User: How does a nanobody grip a surface where charged and polar side chains sit among exposed aromatic rings? The target is a YCII-related domain-containing protein from Chitinophaga.

Target: MQEFILLIWQDDTLLSDDQQQARSKQLSRWIRDLSQQQLFVTAHTFWDYGYTVTGEANRPLRNINPIRGNMQISGYMIVLAKSIQEATSLAKAYPGINFGAEVEVRELRRS

Starting nanobody: DVQLQASGGGSVQAGGSLRLSCVASQNLSRFRVLGWYRQVPGSQRERVALIGRDEIFFAGSVEGRFTISRDNAKNSIYLQMNNLKPEDSAVYYCRARSDLFYWGQGTQVTVSS

A model of the two together, with the target as the first chain:
Amino acid sequence: MQEFILLIWQDDTLLSDDQQQARSKQLSRWIRDLSQQQLFVTAHTFWDYGYTVTGEANRPLRNINPIRGNMQISGYMIVLAKSIQEATSLAKAYPGINFGAEVEVRELRRS
Amino acid sequence: DVQLQASGGGSVQAGGSLRLSCVASQNLSRFRVLGWYRQVPGSQRERVALIGRDEIFFAGSVEGRFTISRDNAKNSIYLQMNNLKPEDSAVYYCRARSDLFYWGQGTQVTVSS
């Protein structure tokens, strides 16, 4: 079993109050199902702002200008899978996709 | 139960100014992020300005022309909009966020040429 990070990109402006609650309930069920299979490691959500720090001039970039219109990185999850193909299948079942999220899947290297 | 009431919209000629207000029914300290969004018909809402604890963020299209502030004593946030352009015409919404996010009712801003 290897660790995979699921980077969540989301446009939070799309959701009504009812949709936010529906997403939250579906996410809780999805996490419980993964935890019962011992495939869930951790998850965190981010606040709506942050900085990008570069090696060029002292100019931090604000996280208010997302690369894909209103999409911004909104959180992450770490899951266990046997392969990136299996991790991608878990990500396709992530409920946020039905609410406009995009999920970027990457394998974590062991150090 | 969180309620937000936005006001201060109206009609103005290009180059003019408007100040939007948003009053929360609860103490602003309950929210980690507050801000203003806008929407033109047929488009998604877009972020205009956010205010965190001490951090202020603007959309690139309004930076230098808009300012955001808050008055914790009045449970209010404000958007000062200067040098308005026709492309600033939209319905403006305030939003407050803690674990969930909450929208105010929109206020219309119309900027004529």

Advisor: It has to cover the rings while giving buried polar groups new partners. Here the binder's CDR1 and CDR2 meet target Trp47, Tyr49 and Ile64, while CDR3 reaches Asp12, Asp48 and a helix bearing Gln20. Numbering is sequential along each chain, not an antibody scheme. Every structure and binding effect here is a computational prediction, not a measurement.

User: Mutations are always in the binder, and the parent is the best design so far. What about V33T, L50I and F101L?

Advisor: Val33 rests on target Tyr49, Leu50 on Asp48 and Ile64, and Phe101 on Asp12, Leu15 and Gln20. The mutant scores far below the parent. It cannot be docked reliably; losing the ring at 101 is one possible cause.

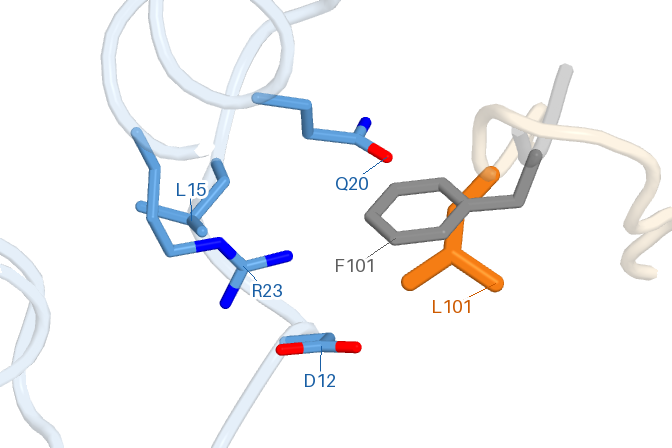
F101L near target Asp12, Leu15 and Gln20, with the old side chain gray, the new one orange and target residues blue. In every panel, a dashed line is a polar contact in that particular model; the discussion ignores those that don't recur across predictions.

User: And F57R, F58E and S98Y?

Advisor: In CDR2, Phe57 covers target Tyr49, Arg62 and Ile64, and Phe58 grazes the latter two. CDR3's Ser98 brushes Trp47. The set is predicted to be very harmful. No dependable pose emerges, perhaps because charges replace rings beside a partly greasy surface.

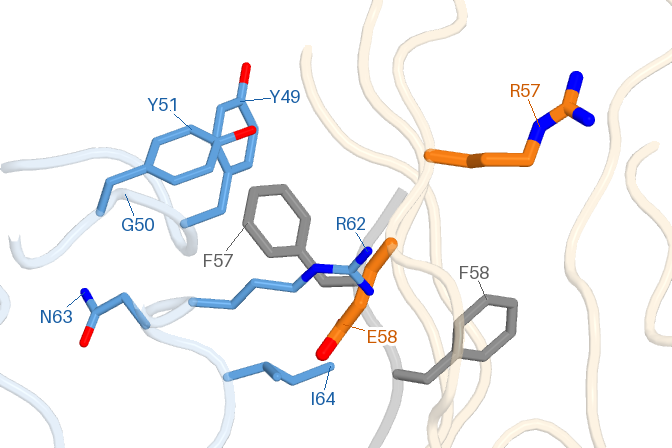
F57R and F58E, overlaid on the parent's pose, near target Tyr49, Arg62 and Ile64.

User: What do G52A and L100F do?

Advisor: Gly52 in CDR2 hardly reaches target Tyr49, and Leu100 in CDR3 skims Gln20. This mutant ranks higher and becomes the parent. Ala52 now meets Tyr49, while Phe100 lies across Gln20, Gln21 and Ser24. A broad ring plausibly covers that helix better, though both mutations add contact.

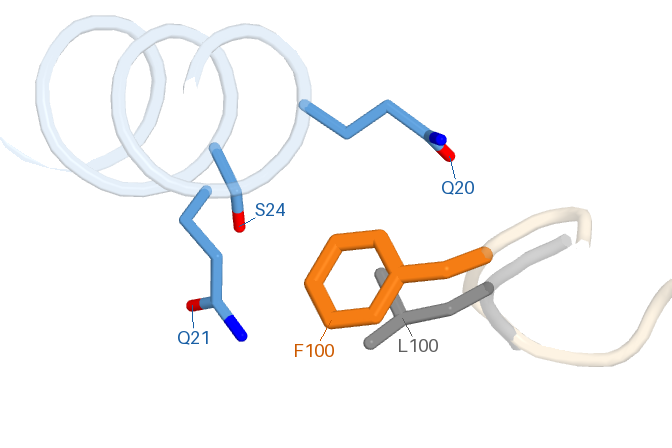
L100F beside target Gln20, Gln21 and Ser24.

User: What about F101Y alone?

Advisor: Phe101 sits among target Asp12, Leu15 and Gln20, its backbone hydrogen-bonded to Gln20. The mutation is expected to enhance affinity and is kept. Tyr101 preserves that bond and adds hydrogen bonds to the backbone of Asp12 and Leu15. Its hydroxyl probably satisfies polar loop atoms that phenylalanine cannot.

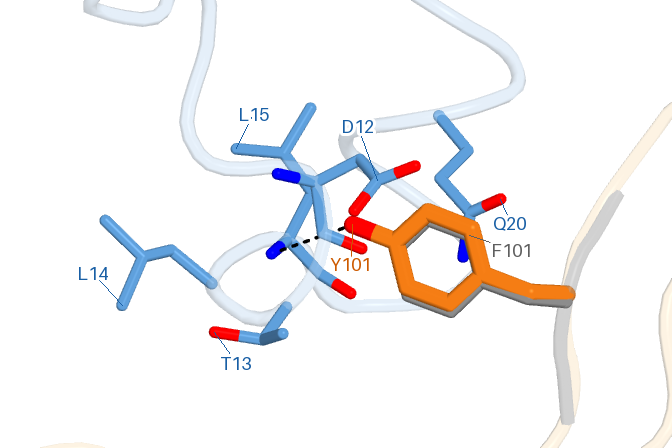
F101Y beside target Asp12, Thr13, Leu15 and Gln20.

User: How about R32Y, A52M and F100H?

Advisor: CDR1's Arg32 leans on target Trp47 and hydrogen-bonds to Tyr49, Ala52 touches Tyr49, and Phe100 covers the helix. The mutant ranks far lower. With no trustworthy complex, crowding around Tyr49 is only a guess.

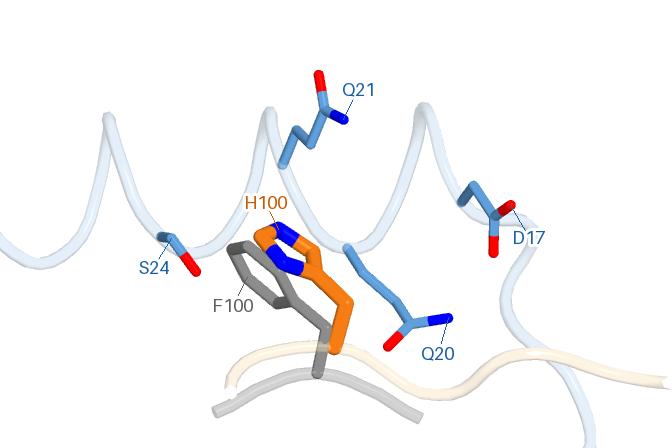
F100H near target Gln20, Gln21 and Ser24.

User: And F58Y?

Advisor: Phe58 only grazes target Arg62 and Ile64. The mutation is predicted to be harmless but no gain, so the parent stays. Tyr58 merely brushes Ile64, and its hydroxyl finds no evident target partner.

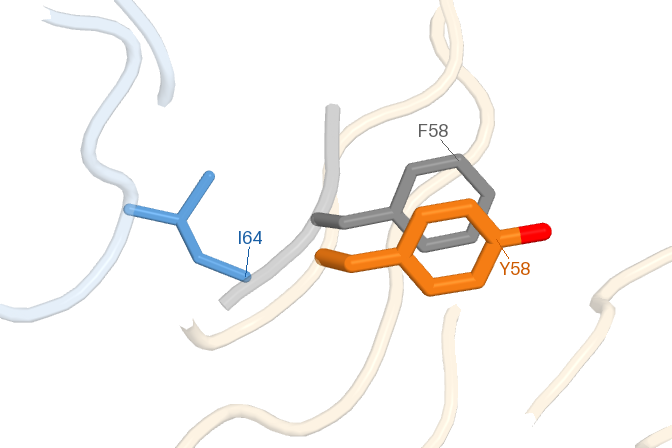
F58Y near target Ile64.

User: What happens with R97Q, S98F and F100I in CDR3?

Advisor: Arg97 forms salt bridges with target Asp12 and Asp48, Ser98 skims Trp47, and Phe100 spans the helix. Together these mutations are expected to reduce affinity. Gln97 bonds to the backbone of Phe46 and Asp48, Phe98 gains little, and Ile100 touches Asp17 but leaves Ser24. Losing positive charge between the aspartates may be the main cost.

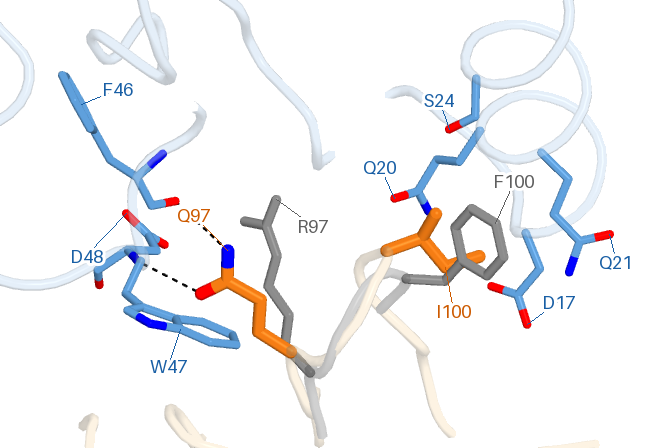
R97Q and F100I with target Gln20, Gln21, Trp47 and Asp48.

User: And R32S by itself?

Advisor: Arg32 touches target Trp47 and bonds to Tyr49. The mutant scores below the parent. Ser32 still meets Trp47, but the Tyr49 bond disappears, and binder Tyr37 loses target Thr13. Serine is probably too short to engage both rings.

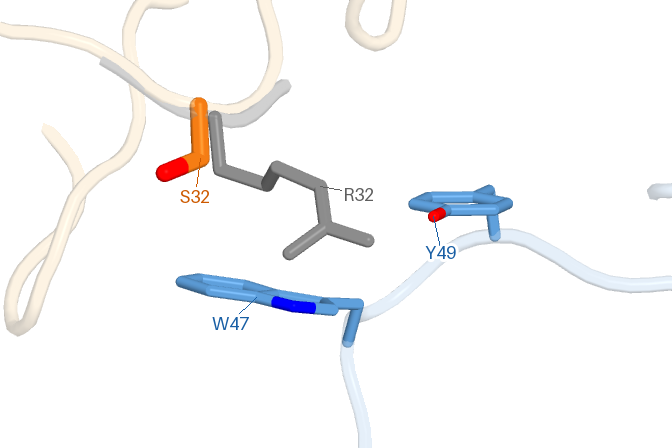
R32S beside target Trp47 and Tyr49.

User: What about E55K, Y101M and Y102F?

Advisor: CDR2's Glu55 lightly touches target Tyr51, Tyr101 bonds to the Asp12 loop, and Tyr102 rests on Asp17. A large drop in affinity is expected. The binder's placement becomes uncertain; methionine's lack of a ring and hydroxyl may contribute.

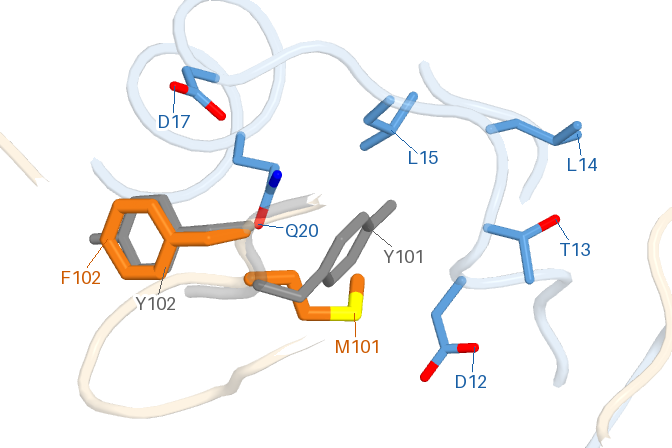
Y101M and Y102F, overlaid on the parent's pose, near target Asp12, Leu15 and Asp17.

User: How do R32G, I56L and F57D fare?

Advisor: Arg32 engages target Trp47 and Tyr49, Ile56 brushes Arg62, and Phe57 covers Tyr49, Tyr51 and Ile64. They score far below the parent. Gly32 scarcely reaches Trp47, while Leu56 and Asp57 meet Arg62. Binder Glu55 gains a salt bridge there too, which apparently cannot make up for uncovering Tyr49.

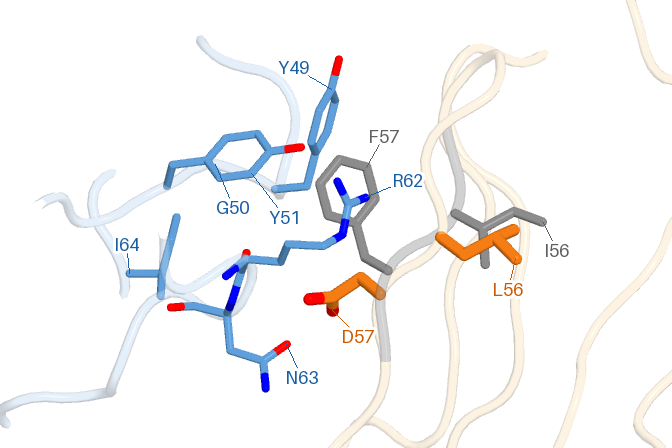
F57D and I56L near target Tyr49, Tyr51, Arg62 and Ile64.

User: And R32W, F100Y and Y101V?

Advisor: Arg32 holds target Trp47 and Tyr49, Phe100 the helix, and Tyr101 the Asp12 loop. This combination is predicted to be severely harmful. It yields no credible pose, and with all three contact sites altered, none can be singled out.

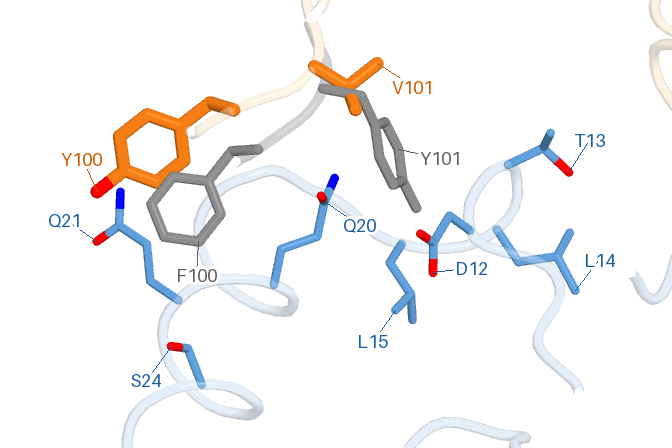
Y101V and F100Y near target Asp12, Leu15, Gln20 and Ser24.

User: What if A52G restores the glycine?

Advisor: Ala52 sits against target Tyr49. The mutant ranks about level with the parent, which keeps its alanine. Gly52 loses most of that contact, but binder Glu55 moves onto Tyr49. This suggests L100F supplied most of the earlier pair's gain.

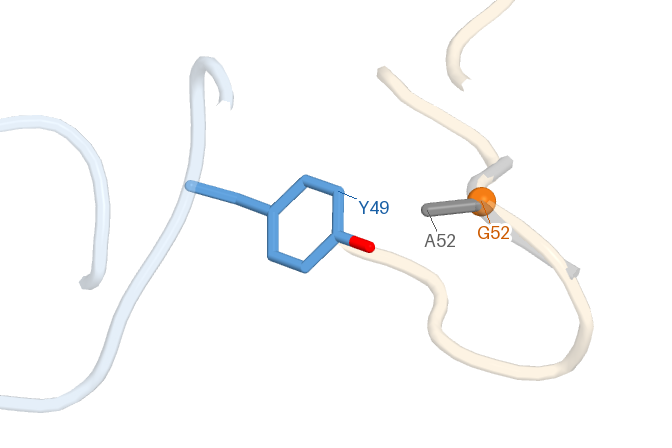
A52G beside target Tyr49.

User: What about S29N, I56T and D99E?

Advisor: Ser29 in CDR1 and Asp99 in CDR3 have no lasting target contact, and Ile56 grazes Arg62. The trio is predicted to be helpful and is carried forward. Asn29 and Thr56 stay clear of the target, and Glu99 just reaches Ser24. These contacts do not explain the gain.

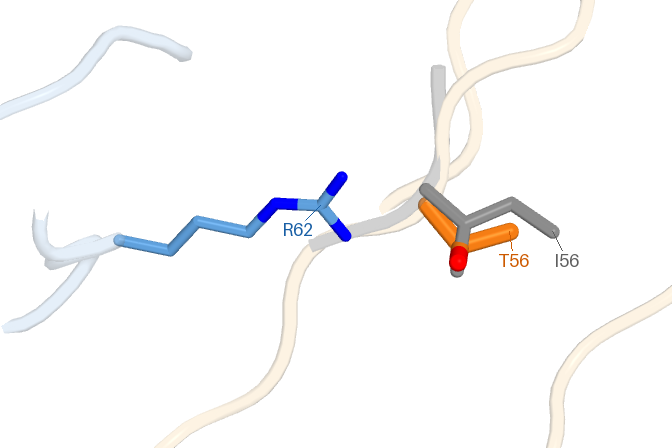
I56T near target Arg62.

User: And L50Y with Y101K?

Advisor: Leu50 lies against target Asp48 and Ile64, and Tyr101 bonds to the backbone of Asp12 and Leu15. The pair ranks far lower. Tyr50 meets Tyr49, and Lys101 forms a salt bridge with Asp12, but binder Arg95 and Arg97 lose their bonds to that aspartate. Lysine may compete with them while giving up tyrosine's fit.

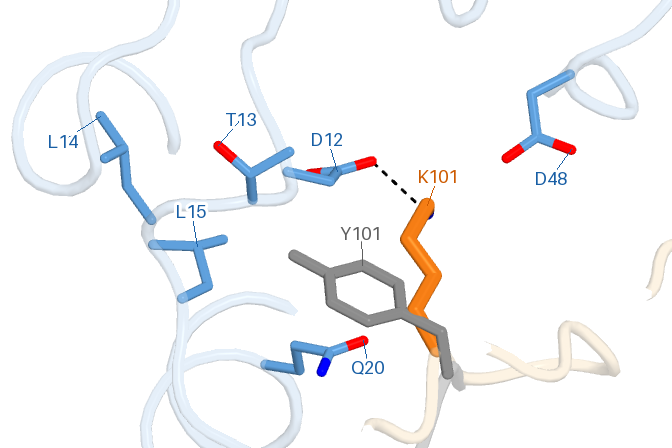
Y101K near target Asp12, Leu15, Gln20 and Asp48.

User: How about L50G, R53G and E55D in CDR2?

Advisor: Leu50 touches target Asp48 and Ile64, Arg53 has no stable partner, and Glu55 hydrogen-bonds to Tyr51. The mutant scores above the parent and replaces it. Neither glycine contacts the target, and Asp55 brushes Tyr49. Binder Arg97 gains Trp47, while Tyr101 loses its Asp12 hydrogen bond. Less bulk may ease the fit, but the contacts offer no clear explanation.

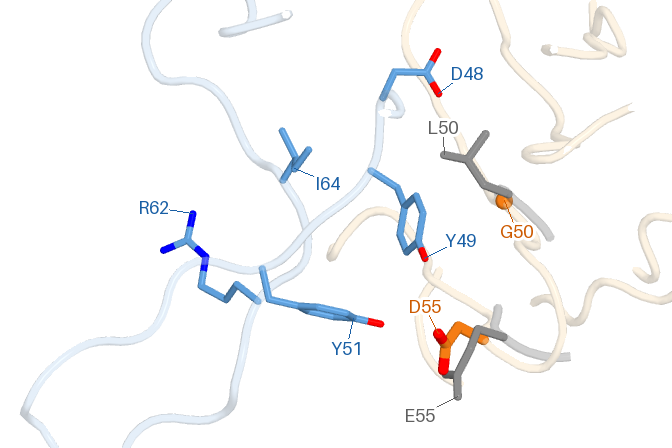
L50G and E55D near target Asp48, Tyr49, Tyr51 and Ile64.

User: What do R95Y, R97K and Y101E do?

Advisor: CDR3's Arg95 and Arg97 both bind target Asp12 and Asp48, and Tyr101 adjoins Asp12. The mutations are expected to reduce affinity sharply. No reliable pose remains. Removing a positive charge and adding a negative one probably suits this acidic patch poorly.

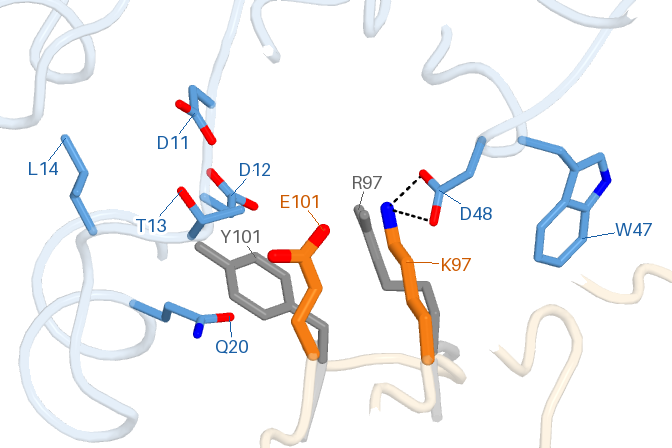
Y101E and R97K near target Asp12, Trp47 and Asp48.

User: And G50L, S98G and E99D?

Advisor: Gly50 is clear of the target, Ser98 skims Trp47, and Glu99 skims Ser24. This mutant ranks lower. Leu50 only grazes Asp48 and Tyr49, Gly98 still brushes Trp47, and Asp99 loses Ser24. Framework Arg47 of the binder loses its bond to Asp48's backbone. Leucine may obstruct it, though the other mutations could also matter.

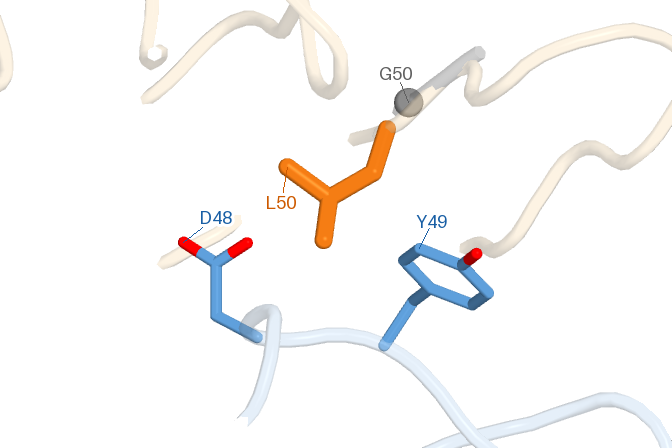
G50L beside target Asp48 and Tyr49.

User: What about R32K, F57I and Y101W?

Advisor: Arg32 bonds to target Tyr49, Phe57 covers Tyr49 and Asn63, and Tyr101 bonds to Leu15's backbone. The mutant scores far below the parent. Lys32 keeps Trp47 but loses the Tyr49 bond, Ile57 keeps the same neighbors, and Trp101 bonds to Asp12's backbone instead of Leu15's. Exact shape and bonding geometry may matter, but such modest changes do not fully explain the drop.

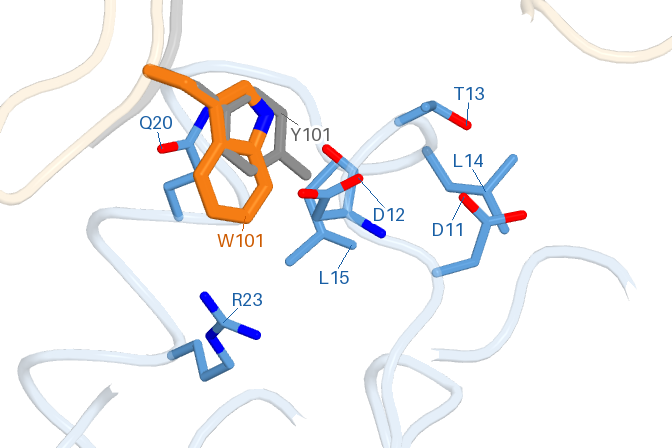
Y101W near target Asp12, Leu15 and Gln20.

User: And R32Y, R97G and F100H?

Advisor: Arg32 engages target Trp47 and Tyr49, Arg97 bridges Asp12 and Asp48, and Phe100 spans the helix. The set is predicted to be very harmful. The pose shifts: Tyr32 keeps both partners, but Gly97 loses the salt bridges and His100 retains only Gln20. Weakened CDR3 anchoring is the likely cause.

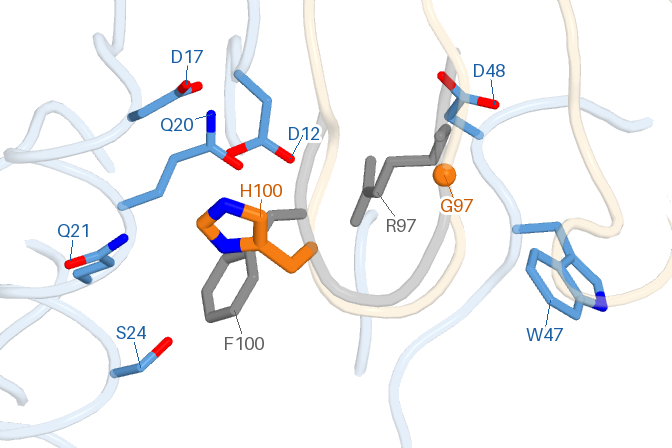
F100H and R97G near target Asp12, Gln20, Ser24 and Asp48.

User: Which design is best overall?

Advisor: The one carrying S29N, L50G, G52A, R53G, E55D, I56T, D99E, L100F and F101Y. It ranks far higher than the start, with a confidently predicted interface.

Final nanobody: DVQLQASGGGSVQAGGSLRLSCVASQNLNRFRVLGWYRQVPGSQRERVAGIAGDDTFFAGSVEGRFTISRDNAKNSIYLQMNNLKPEDSAVYYCRARSEFYYWGQGTQVTVSS

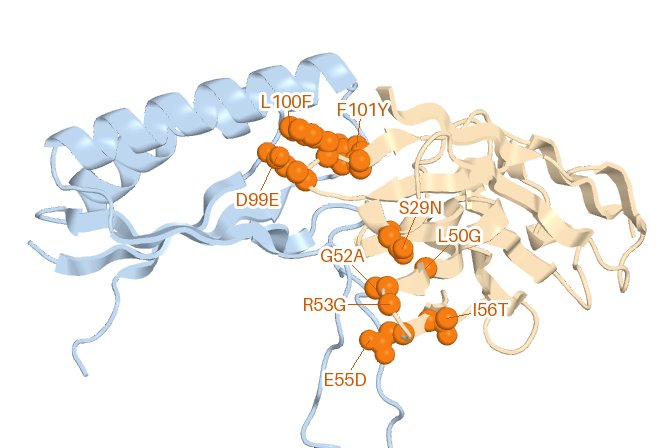
The final complex, with the target pale blue, the binder pale orange and side chains differing from the start as orange spheres.

User: What does this target want from a binder?

Advisor: The predictions favor arginines at binder positions 95 and 97, facing target Asp12 and Asp48. They favor tyrosine at 101, fitting against the Asp12 loop and bonding to Leu15's backbone, and phenylalanine at 100, covering the Gln20 helix. Around target Trp47 and Tyr49, they favor a long hydrogen-bonding side chain, Arg32, supported by nonpolar Val33 and Phe57. Framework Tyr37 and Trp103 rest on target Thr13, though neither is tested.

Single mutations directly support Tyr101 and Arg32; the other preferences, including a small residue at 50, are inferred from combinations. Positions 52 and 58 tolerate the small changes tried alone. The predictions disfavor shortening Arg32, removing positive charge from the acidic patch, and replacing the rings at 57 or 101 with charged or aliphatic side chains, even when a new salt bridge appears.